Q: The target is an ArsR family transcriptional regulator from Desulfobulbaceae: MRIYDLVMKDIADILKGLSEEVRLRLLLLLHRHGELCVCELIGALGLPQSTISRHLAYLKHSGWVTGSRRGAWMHYRLAPNPEPLRREILSALAGEAKNRAEVQQDEVNLALYLQNKTNQERCR

The starting antibody Fv, numbered sequentially along each chain: VH: DVQLQESGPSLVKPSQTLSLTCSVTGDVIRIGEWSWIRKFPGNRLEYMGYVDLLDDTYYNPSLKSRISITRDTSKNQYYLDLNSVTTEDTATYYCANGTLEYWGQGTLVTVSA VL: DIVLTQSPATLSVTPGNSVSLSCRASQSINVMLHWYQQKSHESPRLLIKYASIRASGIPSRFSGSGSGTDFTLSINSVETEDFGMYFCQQDNNEPLTFGGGTKLEIK

Co-folded model of the target and the binder:
Amino acid sequence: MRIYDLVMKDIADILKGLSEEVRLRLLLLLHRHGELCVCELIGALGLPQSTISRHLAYLKHSGWVTGSRRGAWMHYRLAPNPEPLRREILSALAGEAKNRAEVQQDEVNLALYLQNKTNQERCR
Amino acid sequence: DVQLQESGPSLVKPSQTLSLTCSVTGDVIRIGEWSWIRKFPGNRLEYMGYVDLLDDTYYNPSLKSRISITRDTSKNQYYLDLNSVTTEDTATYYCANGTLEYWGQGTLVTVSA
Amino acid sequence: DIVLTQSPATLSVTPGNSVSLSCRASQSINVMLHWYQQKSHESPRLLIKYASIRASGIPSRFSGSGSGTDFTLSINSVETEDFGMYFCQQDNNEPLTFGGGTKLEIK
């Protein structure tokens, strides 16, 4: 990316993508697990599907995640090859939030969701 | 299925650099965290560190600046370099994913004159 | 560093009997404690996540409990394939640490 293509408006838009607790939690799960489907993210956060899908769409539109369809379910991952600003922000967030209770609870809830899965009851 | 496979020399002389490769199939290393662990004679396990999707690393302080973990996403491989080895670095070395759910088979590296 | 102390170091059991393995953390790790089995010439196998959640494909005879500093792995009706080493591992604090292991052997 050329320097003059990243103006202050672009920086503000990058940061706005992360100015929501739900979106931070989604990003941190994707950072740790790589790729997760929408049903796994719902299971981890314990929020309505419409809420999770809206925040994932926001993260996708703001350039933080990418989505792909695999069978009946959308799967999400962090956008590959983040530009330097996004890279530094992700590194700082991952370091700061890694052991916070909310993030640990999301990990426990994800593990509970996966324990109860069958091949046909969850996305895989 | 995710599979991890360690490769490298089984014998390294003291003061040399121990270099290992982990080859990953069934997943892509450009995302997630990728770890190295070792098991000493006597069954003591030590977490060594990881490299993540941003090429950020974490290294166990016990290894100080001797350790380097890097990756090559085009080959779907990541690497361990451990500098200035001694006989105390003799161990079975494992690669594993970040959640330590998937492990390689392990490779015994002996450090001996 | 968080020290995980496993006891006993060795546990002899007749197949069919039940056993409990202990792991004690040097400070609270909430439920961020995981259990592994390692048989001879094999890599570690994840059994229990987050103190009590069985990993995929793990038989129901394995169960885990505890929080804070005291954790237990229970094996009901031990089978011959269960003999080997068992390790606890924590990821509440960096560096991630493992316990010293419990060897489960035939009596």

A: All structures and binding changes here are computed predictions, not measurements.

Q: True or false: heavy G32P weakens binding.

A: False, predicted binding strengthens. In CDR-H1, glycine only grazes target H31, R32 and G34, while proline packs against these and H33, probably filling spare room. Nearby, heavy R30 trades a repulsion with target R77 for a hydrogen bond to target E35's backbone. This becomes the working design.

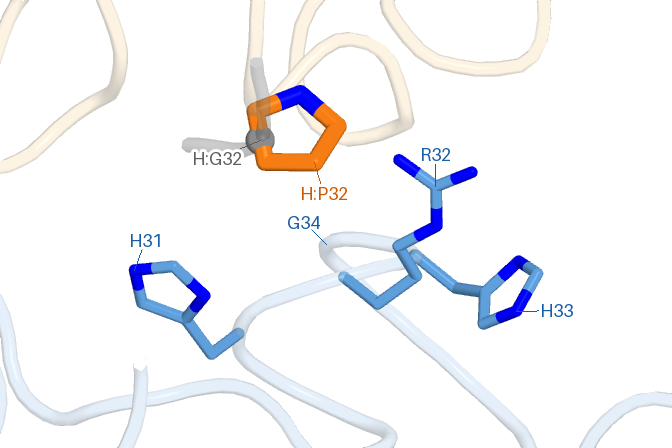
Heavy G32P beside target H31 to G34, with old side chains gray, new orange and target residues blue. In every panel, a dashed line is a polar contact in that particular model; a bond that most other predictions lack is treated as absent in the text.

Q: Do heavy L53H and light Y50W together weaken the interaction?

A: Yes, greatly, in the prediction. The CDR-H2 leucine rests on target L78, and the CDR-L2 tyrosine on target E107, V108 and A111. The variant cannot be placed reliably, so either change could be responsible. Both are dropped.

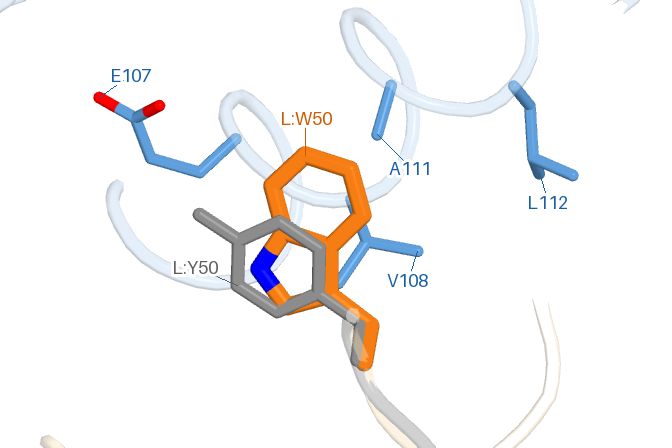
Light Y50W, overlaid on the earlier pose, near target E107, V108, A111 and L112.

Q: Is heavy G98A with heavy Y102N an improvement?

A: No, it's a predicted step backward. In CDR-H3, position 98 brushes target R32 either way, and 102 makes no lasting contact. Heavy E33 loses its salt bridge to target R32, but the cause is unclear. Neither change stays.

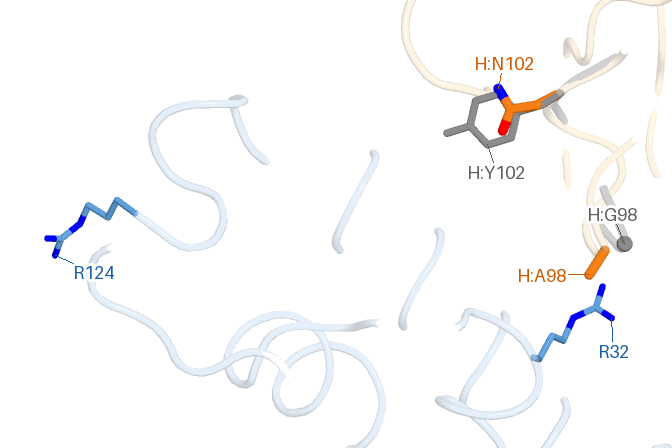
Heavy G98A and Y102N with target R32 and R124.

Q: True or false: heavy T99Y makes a weaker binder.

A: False, it makes a stronger one in the model. The CDR-H3 threonine hardly reaches target R32 and H33. Tyrosine packs on both and on target E107, hydrogen bonding to H33 and E107. That reach may help, although light D91 loses its salt bridge to target R32. The change is kept.

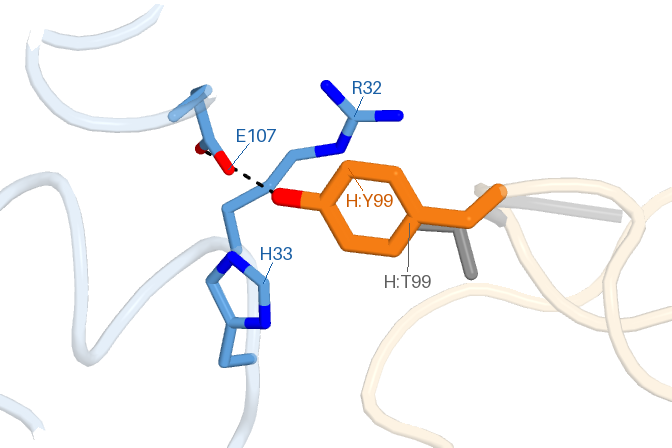
Heavy T99Y among target R32, H33 and E107.

Q: Does heavy G98E with light R54N weaken the interaction?

A: Yes, predicted binding falls sharply. Light N54 gains a backbone hydrogen bond to target Q115, but the glutamate, like glycine, merely skims target R32. Heavy E33 loses its salt bridge, and heavy Y99 its packing on target E107. A side chain at 98 may disturb its neighbours. The pair is discarded.

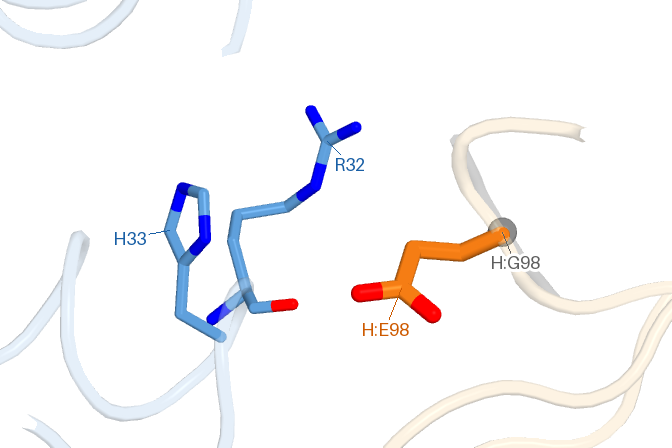
Heavy G98E near target R32 and H33.

Q: Does heavy I29D with heavy D55W improve on the working design?

A: No, it is predicted to bind less well. In CDR-H1, aspartate adds a backbone hydrogen bond to target R77 but puts negative charge near target E35, possibly a mismatch. In CDR-H2, tryptophan loses a faint contact with target R87. Neither is tested alone or kept.

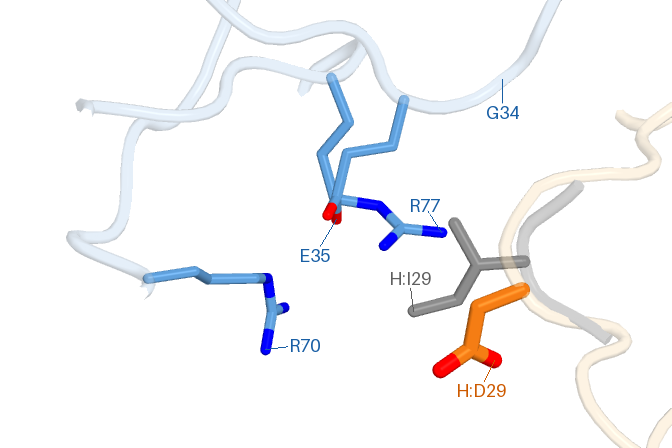
Heavy I29D near target G34, E35, R70 and R77.

Q: True or false: heavy E33F with heavy L54Y weakens binding.

A: True, as modelled. Phenylalanine gives up the salt bridge to target R32. Tyrosine shifts CDR-H2 packing from target H31 and L90 toward L78 and P82, and hydrogen bonds elsewhere to target S91, K98 and E107 vanish. The rings may be too bulky, and both are dropped.

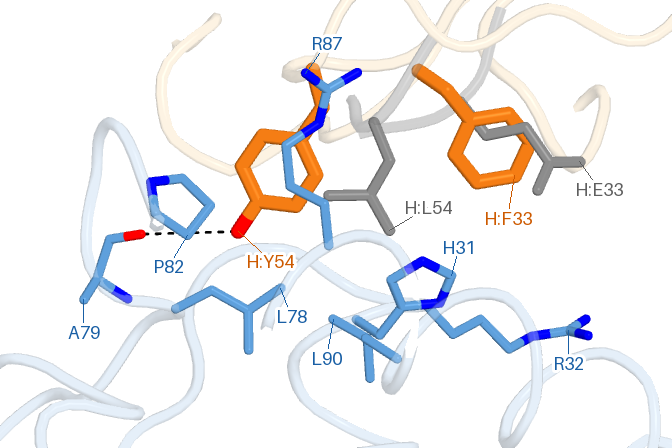
Heavy L54Y and E33F with target H31, R32, L78, P82, R87 and L90.

Q: Does heavy I29R weaken the interaction?

A: No, the predicted interaction tightens. Isoleucine only skirts the patch around target E35. Arginine packs on target E35 and R70 and holds E35 through a salt bridge and a backbone hydrogen bond, while heavy R30 pairs with target E40. These attractions apparently outweigh the like charge of target R70. The working design takes it.

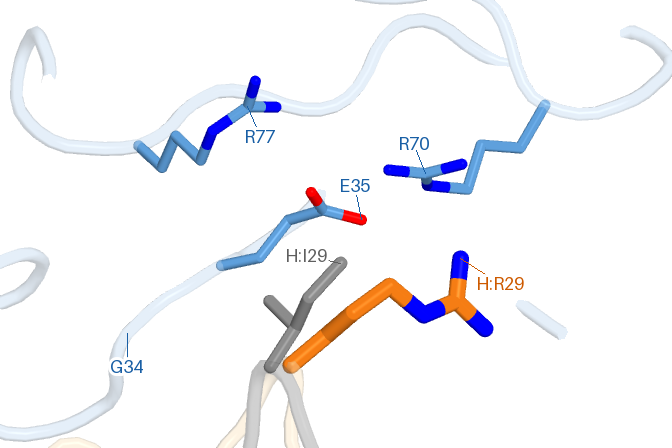
Heavy I29R beside target G34, E35, R70 and R77.

Q: Is light N92K an improvement?

A: No, it's predicted to be on par. In CDR-L3, both residues hydrogen bond to target N99 and Q104, and lysine's charge finds no acidic partner. Asparagine stays.

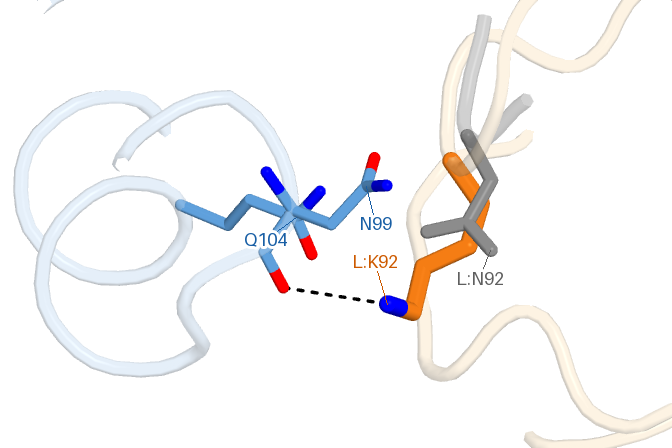
Light N92K with target N99 and Q104.

Q: True or false: light N30R weakens binding.

A: False; predicted binding barely shifts. This CDR-L1 position keeps its hydrogen bond to target Q104 and adds one to target N99's backbone, without evident benefit. It isn't adopted.

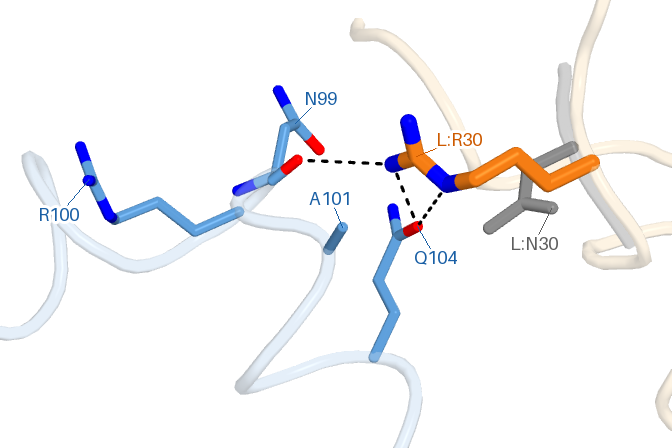
Light N30R near target N99, R100, A101 and Q104.

Q: Do heavy V28S and heavy P32A weaken the interaction?

A: No, it tightens in the model. Position 28 has no stable target contact either way. Alanine keeps proline's packing on target R32 and H33 but loses G34. The contacts don't explain the gain or show which change supplies it. Both are carried forward.

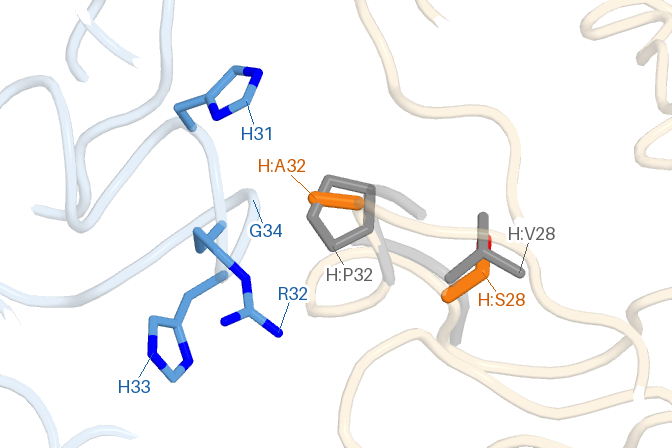
Heavy P32A and V28S with target H31 to G34.

Q: Is light S56A an improvement?

A: No, predicted binding is level. The CDR-L2 serine just brushes target T118, and alanine loses that touch, suggesting it matters little. Serine remains.

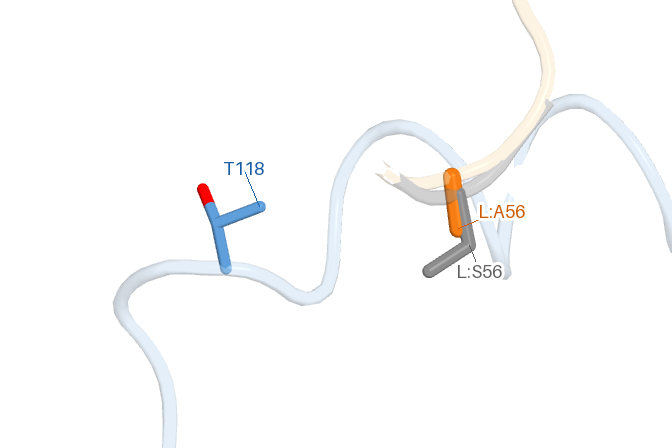
Light S56A near target T118.

Q: True or false: light N30K with light R54Y makes a weaker binder.

A: False; little changes in the prediction. Lysine preserves the hydrogen bond to target Q104. Tyrosine turns a glancing contact with target Q115 into packing and a backbone hydrogen bond, while light N92 loses its bond to target N99. These may cancel, and neither change is kept.

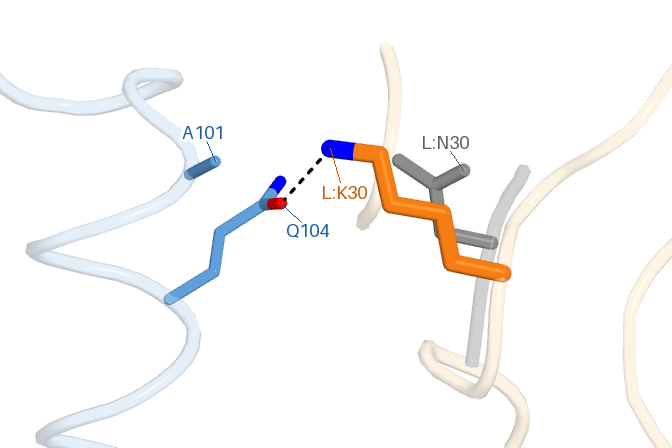
Light N30K beside target A101 and Q104.

Q: Does heavy G98D with light N92F weaken the interaction?

A: Yes, the model has it weakening. Aspartate gains a salt bridge and a backbone hydrogen bond to target R32, but phenylalanine loses the hydrogen bonds to target N99 and Q104. That loss, or replacing the glycine, could be the cost. Both are dropped.

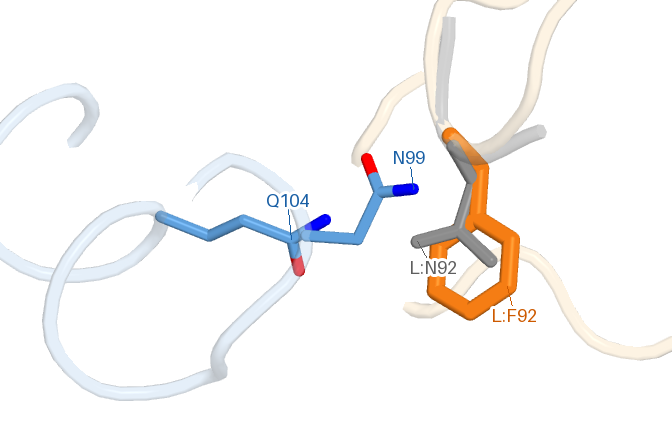
Light N92F with target N99 and Q104.

Q: Is heavy E33I an improvement?

A: No, it's on par in the prediction. Isoleucine still packs on target R32 without the salt bridge, so losing that bridge probably doesn't explain the earlier setbacks by itself. Glutamate stays.

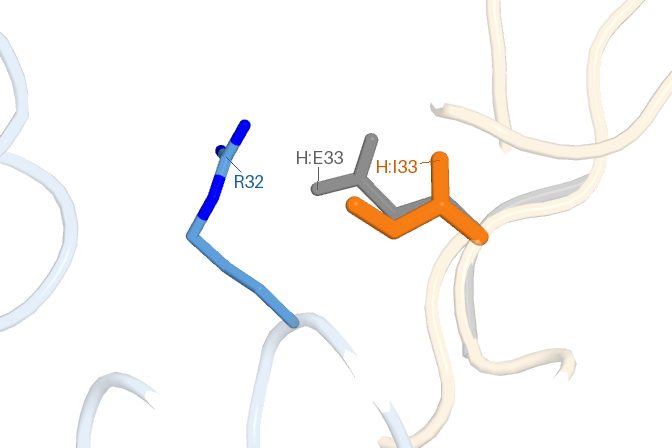
Heavy E33I beside target R32.

Q: True or false: heavy Y99N weakens binding.

A: False; predicted binding hardly moves. Asparagine sheds tyrosine's packing and hydrogen bonds with target R32, H33 and E107, leaving a faint touch on R32. The contacts don't explain this tolerance, which casts doubt on why tyrosine beats threonine. Tyrosine is retained.

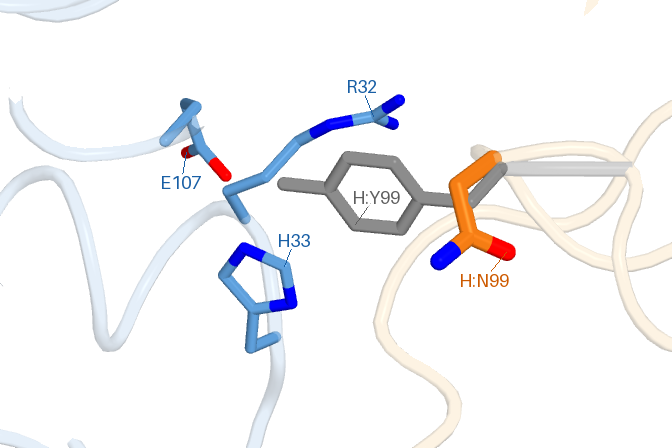
Heavy Y99N near target R32, H33 and E107.

Q: Which design comes out best?

A: The one with heavy V28S, I29R, G32A and T99Y, predicted to bind far better than the start, with a confidently modelled interface: VH: DVQLQESGPSLVKPSQTLSLTCSVTGDSRRIAEWSWIRKFPGNRLEYMGYVDLLDDTYYNPSLKSRISITRDTSKNQYYLDLNSVTTEDTATYYCANGYLEYWGQGTLVTVSA VL: DIVLTQSPATLSVTPGNSVSLSCRASQSINVMLHWYQQKSHESPRLLIKYASIRASGIPSRFSGSGSGTDFTLSINSVETEDFGMYFCQQDNNEPLTFGGGTKLEIK

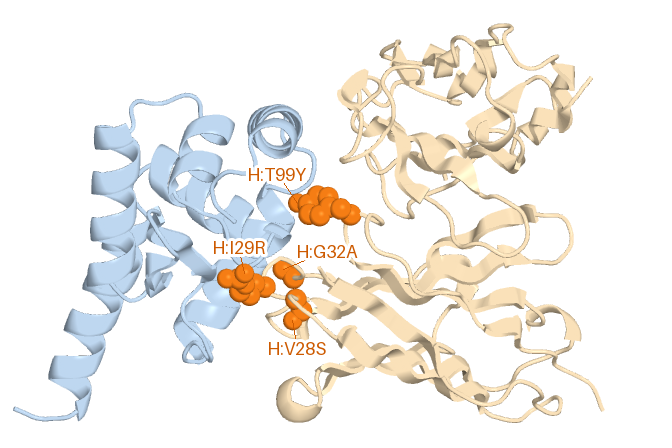
The final complex, target pale blue and binder pale orange, with changed side chains as orange spheres.

Q: What does this target want from a binder?

A: The predictions favor arginines at heavy 29 and 30, facing target E35 and E40, and a compact side chain at heavy 32, against target R32 and H33. Heavy 99 does well with tyrosine or asparagine, and heavy 33 with glutamate or isoleucine.

They also favor keeping the surrounding contacts, though these aren't tested singly. Heavy L53 and L54 cover target H31 and L90, while heavy D56 and light E94 pair with target R87 and K98. Light Y50 and I53 lie along the target helix from E107 to Q115. Light 30 and 92 hydrogen bond to target Q104, and extra positive charge there gains nothing.

Be wary of replacing heavy G98, placing aromatics at heavy 53 to 55 or light 92, putting an acid at heavy 29, or enlarging light Y50. Every such variant has weaker predicted binding, though each carries a second change that could share the blame.